# Nanobody variants against an actinomycete polyketide cyclase

The starting design was a 115-residue nanobody (VHH) modelled against a polyketide cyclase from Actinomycetes, with all three CDRs resting on a patch of strands, loops and a short stretch of helix. All structures were computed, and the binding effects estimated from them have not been tested in the laboratory.

Target sequence: MAPLVSTIAIARPPAEVFAYATDPSRFPEWQHDVVKVRLLDDARFSTTRRIRGAERTMSQEITQNQPPRSWAARGIDGPIRPNATITVEPIEDGTRSRVTFTLDFEGHGLGVALVPLVRRQAGSEAPTSYQNLKRLLEGGR

Starting nanobody sequence: QLQLVESGGGLVQAGGSMRLSCAASRNIQILPVGWHRQAPGKQRELVAKIMFSLTDYADSVKGRFTISRDNTKNTVYLQMNSLKVEDTAVYYCAAYIPSEKRKYWGQGTQVTVSS

Residues are numbered sequentially along each chain, without an antibody numbering scheme.

In CDR2, M51 lay against target L39, A43, F45 and I62, F52 against target T22, D23, P24 and I62, and L54 against target S25, V37 and L39. Binder S53 hydrogen-bonded to target D23, and binder K49 to the backbone of target L40. In CDR1, I30 touched target N65 and P67, while P32 met target D42 and A43. CDR3 placed Y96 and P98 on that same D42–A43 loop, and its K103 formed a salt bridge with target D42.

Each variant was compared with its parent, the best design up to that point. All mutations were in the binder.

## 1. S53T and P98W

Combining S53T in CDR2 with P98W in CDR3 was predicted to be deleterious, and the starting design remained the parent. The serine had hydrogen-bonded to target D23, and the proline had touched target A43. Threonine adds a methyl group beside the hydroxyl, while tryptophan adds a large ring system. The variant could not be placed reliably on the target, and this comparison alone could not separate the mutations.

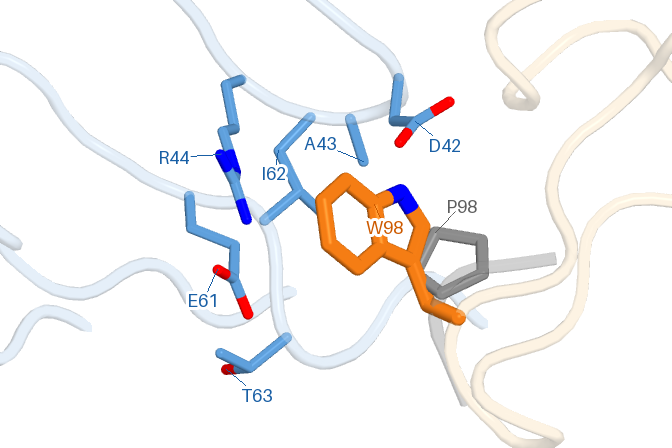
P98W overlaid on the parent's pose near target D42, A43 and I62, with the old side chain gray, the new one orange and target residues blue. In every panel, a dashed line is a polar contact in that particular model; only those that persist from model to model count as bonds in the text.

## 2. P98W

P98W alone came out ahead in the prediction and was carried forward. Whereas proline had reached only target A43, tryptophan also lay against target I62 and N65 and hydrogen-bonded to the I62 backbone. This wider coverage probably outweighed a lost contact between binder P32 and target A43. The result also pointed to S53T as the liability in variant 1, at least alongside W98.

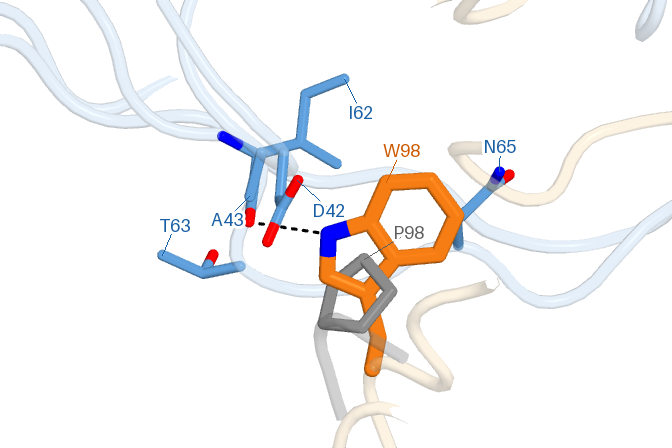
P98W with target D42, A43, I62, T63 and N65.

## 3. I30F

The CDR1 mutation I30F was computed to be unfavorable, so isoleucine stayed. In the parent it rested on target P67. Phenylalanine kept that contact, extended to target F18 and A19, and made a hydrogen bond from its backbone to target N65. These added contacts did not explain the poorer outcome.

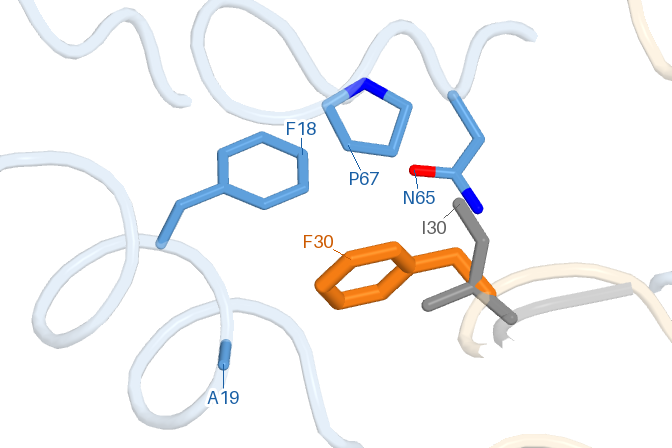
I30F beside target F18, A19, N65 and P67.

## 4. P32N and L54F

With P32N in CDR1 and L54F in CDR2, predicted affinity was far lower, and neither was kept. The proline had touched target D42, while the leucine had fitted among target P24, S25, V37 and L39. No dependable binding mode emerged. A phenyl ring may have been too bulky for the leucine's site, but replacing the rigid proline could also have contributed.

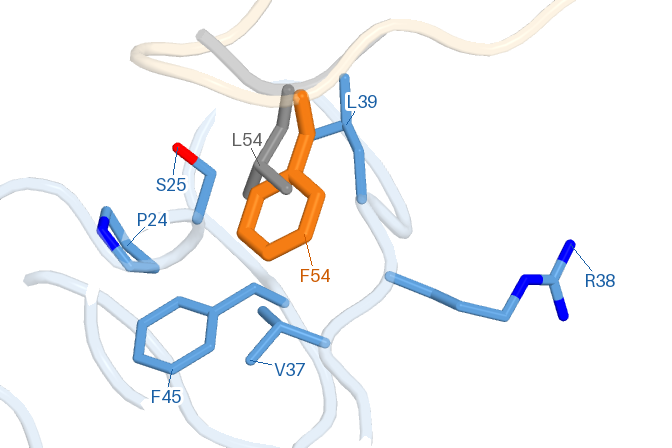
L54F superimposed on the parent's pose, with target P24, S25, V37 and L39.

## 5. L54A

L54A was predicted to destabilize the complex severely, leaving the parent unchanged. Alanine lacks the branched end with which leucine had reached target P24, S25, V37 and L39, and the variant's position on the target was uncertain. As a single mutation, it suggested that the interface depended heavily on filling this largely nonpolar site between helix and strand.

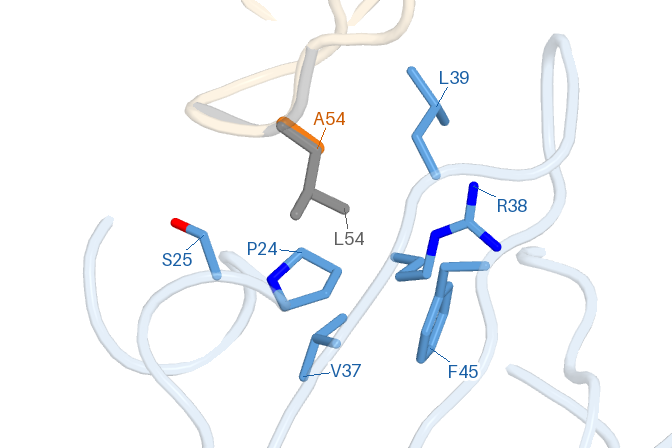
L54A laid onto the parent's pose among target P24, S25, V37 and L39.

## 6. M51I and F52S

The adjacent CDR2 mutations M51I and F52S came out far behind in the prediction and were dropped. Methionine had contacted target L39, A43, F45 and I62, and phenylalanine had covered target D23, P24 and I62. The variant had no well-defined placement. Swapping a flexible chain for a β-branched one and removing an aromatic ring could each have spoiled the packing, and their effects were not separated.

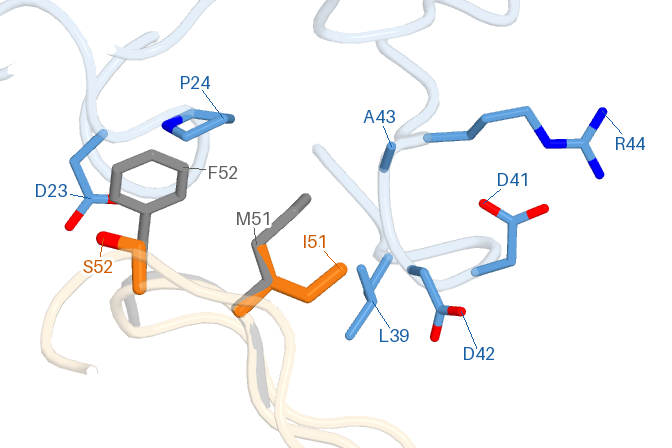
M51I and F52S overlaid on the parent's pose near target D23, P24, L39 and A43.

## 7. F52Y and W98L

F52Y in CDR2 together with W98L in CDR3 was predicted to be beneficial, and this variant became the parent. Tyrosine kept the ring contacts with target D23 and P24, lost the one with I62, and added a hydrogen bond to target N65. Leucine gave up the tryptophan's backbone hydrogen bond and its contacts with target A43 and N65, lying instead along the target strand at I62, T63 and Q64.

Elsewhere, binder I30 regained target N65, binder P32 regained target A43, and binder K103 formed a salt bridge with target D41. A hydroxyl on the ring plausibly suited the polar edge of this site, but neither mutation could be credited alone.

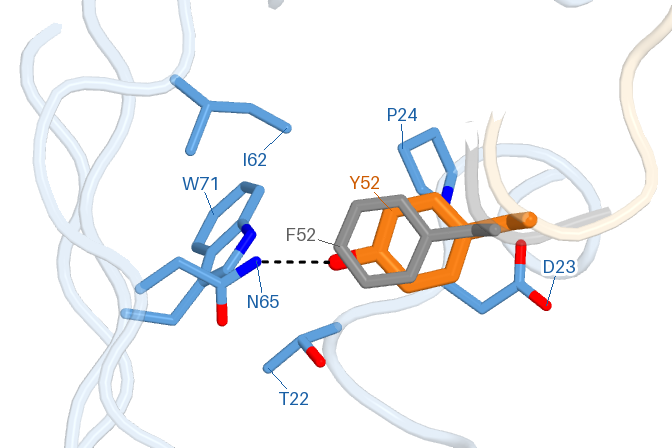
F52Y with target D23, P24, I62, N65 and W71.

## 8. L54S

Predicted affinity was much lower with L54S, and leucine was retained. Of the leucine's partners, target S25, V37 and L39, serine reached only L39. Neighboring contacts shifted too: binder K49 left target L39 and gained a salt bridge with target D42, while binder P32 and M51 both lost target A43. As with alanine, a small side chain apparently left the nonpolar site underfilled, and new contacts elsewhere did not compensate.

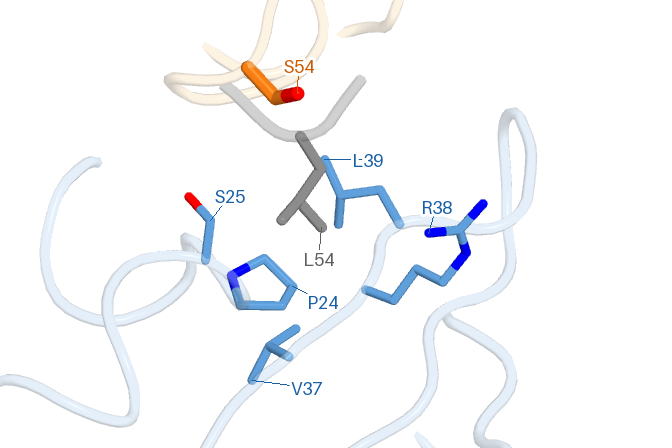
L54S beside target P24, S25, V37 and L39.

## 9. I30T

I30T was predicted to be roughly neutral and was not carried forward. Threonine replaced the isoleucine's packing against target N65 and P67 with a hydrogen bond to N65, and binder K103 lost its salt bridge with target D41. The gains and losses seem to have balanced, suggesting that this CDR1 position did not strictly need a hydrophobic side chain.

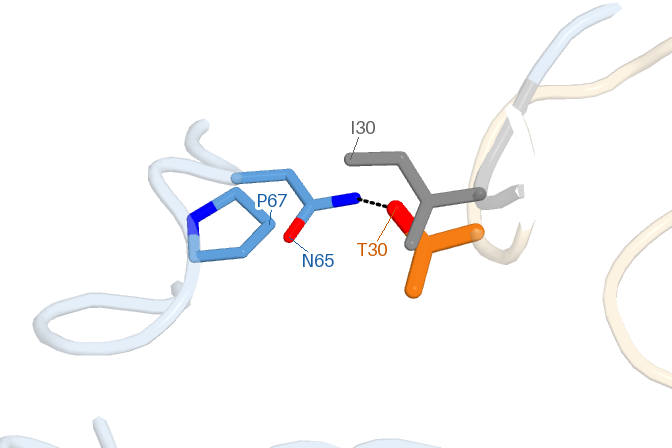
I30T next to target N65 and P67.

## 10. Y52P

Y52P was computed to be highly unfavorable, so the parent stood. Tyrosine had rested on target D23 and P24 and hydrogen-bonded to target N65, whereas the proline variant yielded no trustworthy arrangement of the complex. Proline offers neither the aromatic face nor the hydroxyl, and its constrained backbone may also have distorted CDR2.

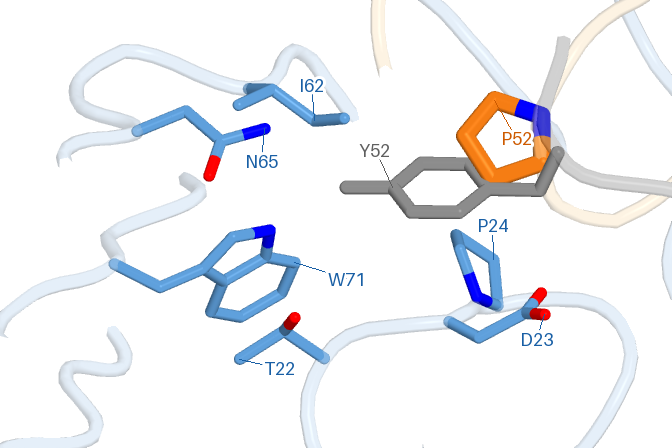
Y52P superimposed on the parent's pose near target D23, P24, N65 and W71.

## 11. I30S and P32R

The CDR1 pair I30S and P32R fell far behind the parent in the prediction and was discarded. Serine traded packing on target N65 and P67 for a hydrogen bond to N65. Arginine lost the proline's contact with target A43 but formed a salt bridge with target D41 and a hydrogen bond to the target D42 backbone. Target D41 also gained binder K49 as a partner and lost binder K103. These reasonable-looking polar contacts did not account for so large a drop, and neither mutation was tested alone.

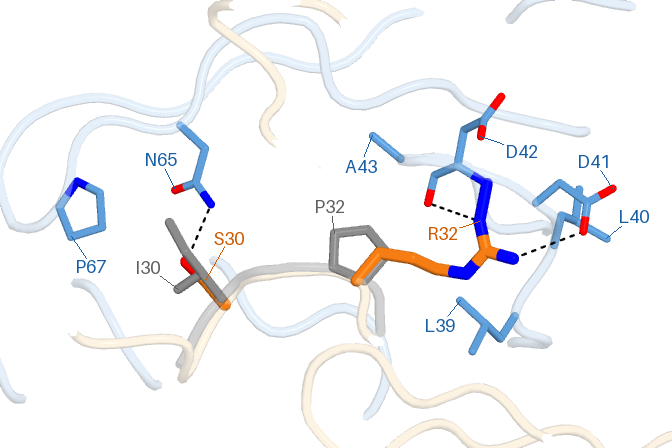
P32R and I30S with target D41, D42, A43, N65 and P67.

## 12. Y52H and L98W

Y52H combined with L98W was predicted to be strongly deleterious, and both were set aside. Tyrosine had engaged target D23, P24 and N65, and leucine had lined target I62, T63 and Q64. The new contacts could not be assigned with confidence. Because tryptophan had been accommodated at position 98 in variant 2, the smaller, more polar histidine was the likelier cause, though this pair did not isolate it.

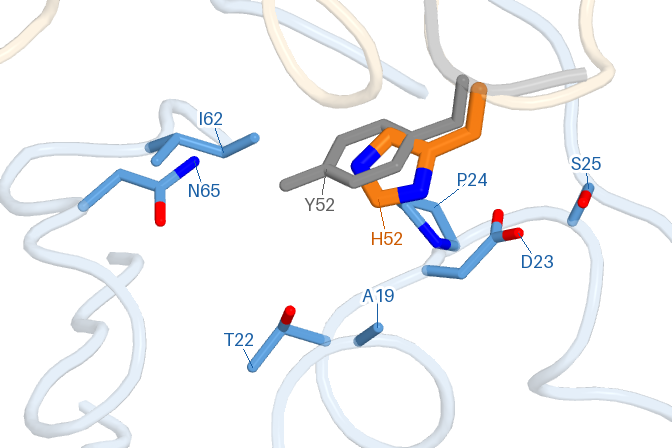
Y52H among target D23, P24, I62 and N65.

## 13. P32K

P32K was predicted to stabilize the complex and entered the parent. Proline had simply rested against target D42 and A43. Lysine kept the D42 contact and hydrogen-bonded to the backbones of target L40 and D42. Its flexible chain ends in a positively charged donor, which probably suited the backbone carbonyls of this acidic stretch.

The CDR1 contacts also rearranged. Binder I30 left target N65 and P67, while binder Q29 took up P67 and binder L31 met target A43 and N65. The salt bridge from binder K103 to target D41 was lost. Some of the predicted benefit may therefore have come from the loop settling differently.

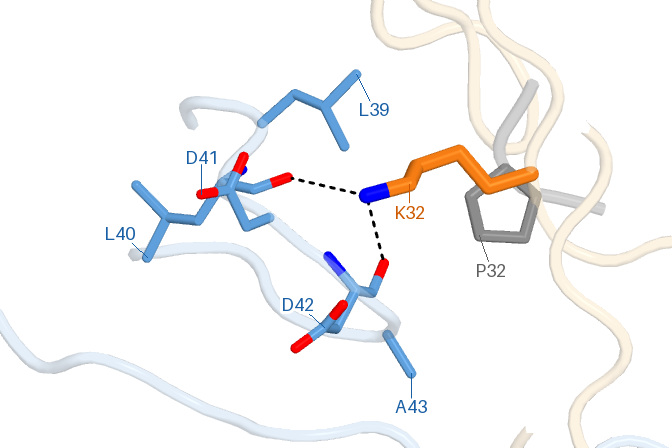
P32K beside target L39, L40, D41, D42 and A43.

## 14. D56T and Y96A

D56T in CDR2 with Y96A in CDR3 gave a far lower predicted affinity, and the parent was kept. The aspartate had only grazed target L39, whereas the tyrosine had leaned on target D42. Modelling did not settle on a reliable complex. Removing the large ring may have cost both target contact and support for nearby binder loops, although a role for D56T could not be excluded.

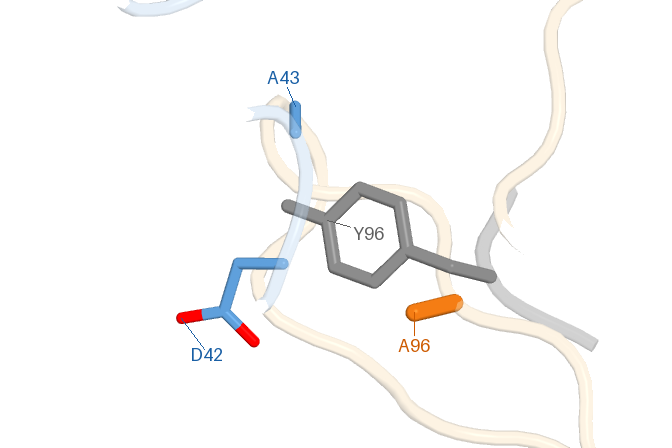
Y96A laid onto the parent's pose beside target D42 and A43.

## 15. Y52L

The Y52L variant came out far behind in the prediction, so tyrosine remained. In this parent, the tyrosine contacted target D23, P24, I62 and N65 and hydrogen-bonded to target N65 and W71. With leucine, the nanobody had no convincing placement. Hydrophobic character alone was apparently insufficient at a site that had accommodated the flat six-membered rings of phenylalanine and tyrosine.

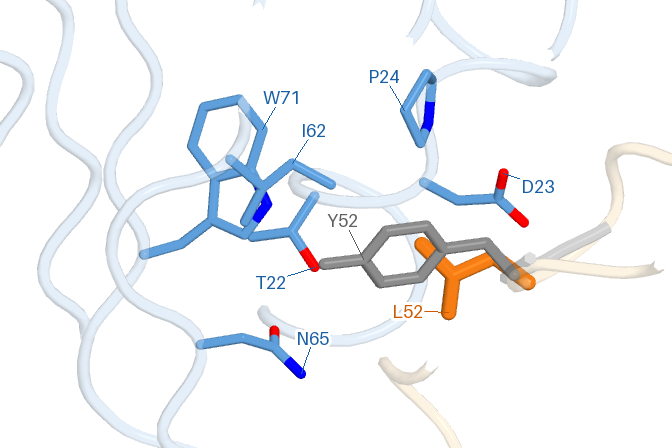
Y52L overlaid on the parent's pose with target D23, P24, I62, N65 and W71.

## 16. L54I

L54I was computed to be very unfavorable and was not adopted. Isoleucine still touched target S25 and L39 but lost the leucine's contacts with target P24 and V37. The two side chains have the same size and similar hydrophobicity, but isoleucine branches closer to the backbone. The site therefore seemed to select for shape as well as nonpolar bulk.

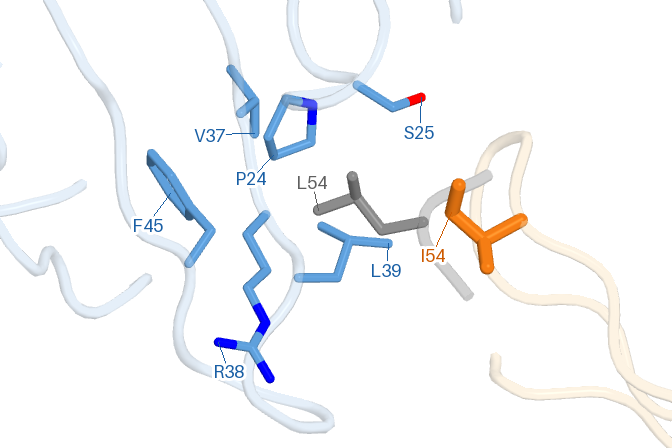
L54I among target P24, S25, V37 and L39.

## 17. T55R and Y96M

Together, T55R in CDR2 and Y96M in CDR3 were predicted to destabilize the complex greatly, and neither was retained. Threonine had made marginal contact with target L39, and arginine found no consistent partner. Methionine touched target D42 as tyrosine had, while binder Y52 lost its packing against target N65. These modest changes did not readily explain the large loss. Both variants that replaced Y96 fared badly, but each carried a second mutation.

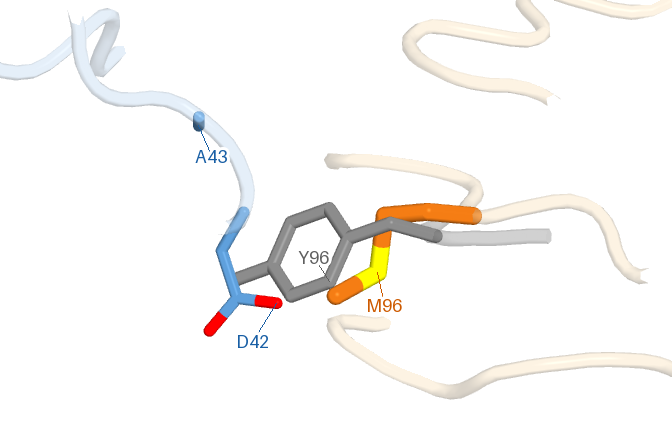
Y96M next to target D42 and A43.

## The best design

Variant 13 was the best overall, coming out far ahead of the starting design in the prediction, with a confidently modelled interface. It differed from the start by P32K, F52Y and P98L.

Final nanobody sequence: QLQLVESGGGLVQAGGSMRLSCAASRNIQILKVGWHRQAPGKQRELVAKIMYSLTDYADSVKGRFTISRDNTKNTVYLQMNSLKVEDTAVYYCAAYILSEKRKYWGQGTQVTVSS

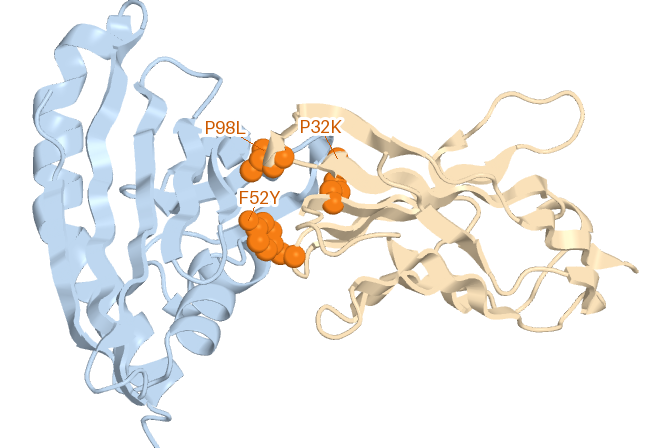
The whole final complex, with the target pale blue, the binder pale orange and the side chains that differ from the start as orange spheres.

## What the predictions favor against this target

The predictions favored an interface centered on CDR2. The clearest preference was for leucine at binder position 54, set among target P24, S25, V37 and L39, where alanine, serine and even isoleucine each carried a large penalty. Position 52 favored a six-membered aromatic ring over target D23 and P24, and tyrosine there also hydrogen-bonded to target N65 and W71. Beside these, the best design kept a small serine at 53 bonded to target D23, and a methionine at 51 against target L39, A43, F45 and I62, although M51 was never varied alone.

Around that core, the predictions favored lysine at binder position 32, reaching the backbone of target L40 and D42, with binder K49 paired to target D41 nearby. Position 98 did well with a hydrophobic side chain long enough to reach the target strand around I62, either tryptophan or, alongside Y52, leucine. Keeping binder Y96 against target D42 appeared prudent, on the evidence of paired mutations only. Position 30 tolerated threonine but disfavored phenylalanine.

The changes to avoid, by these predictions, were shrinking or reshaping L54, replacing the ring at 52 with an aliphatic side chain, and adding a branch at S53. Extra contacts or a complementary charge did not guarantee a gain, as the I30F and I30S/P32R variants showed, and the closely fitted CDR2 side chains were the part most worth preserving.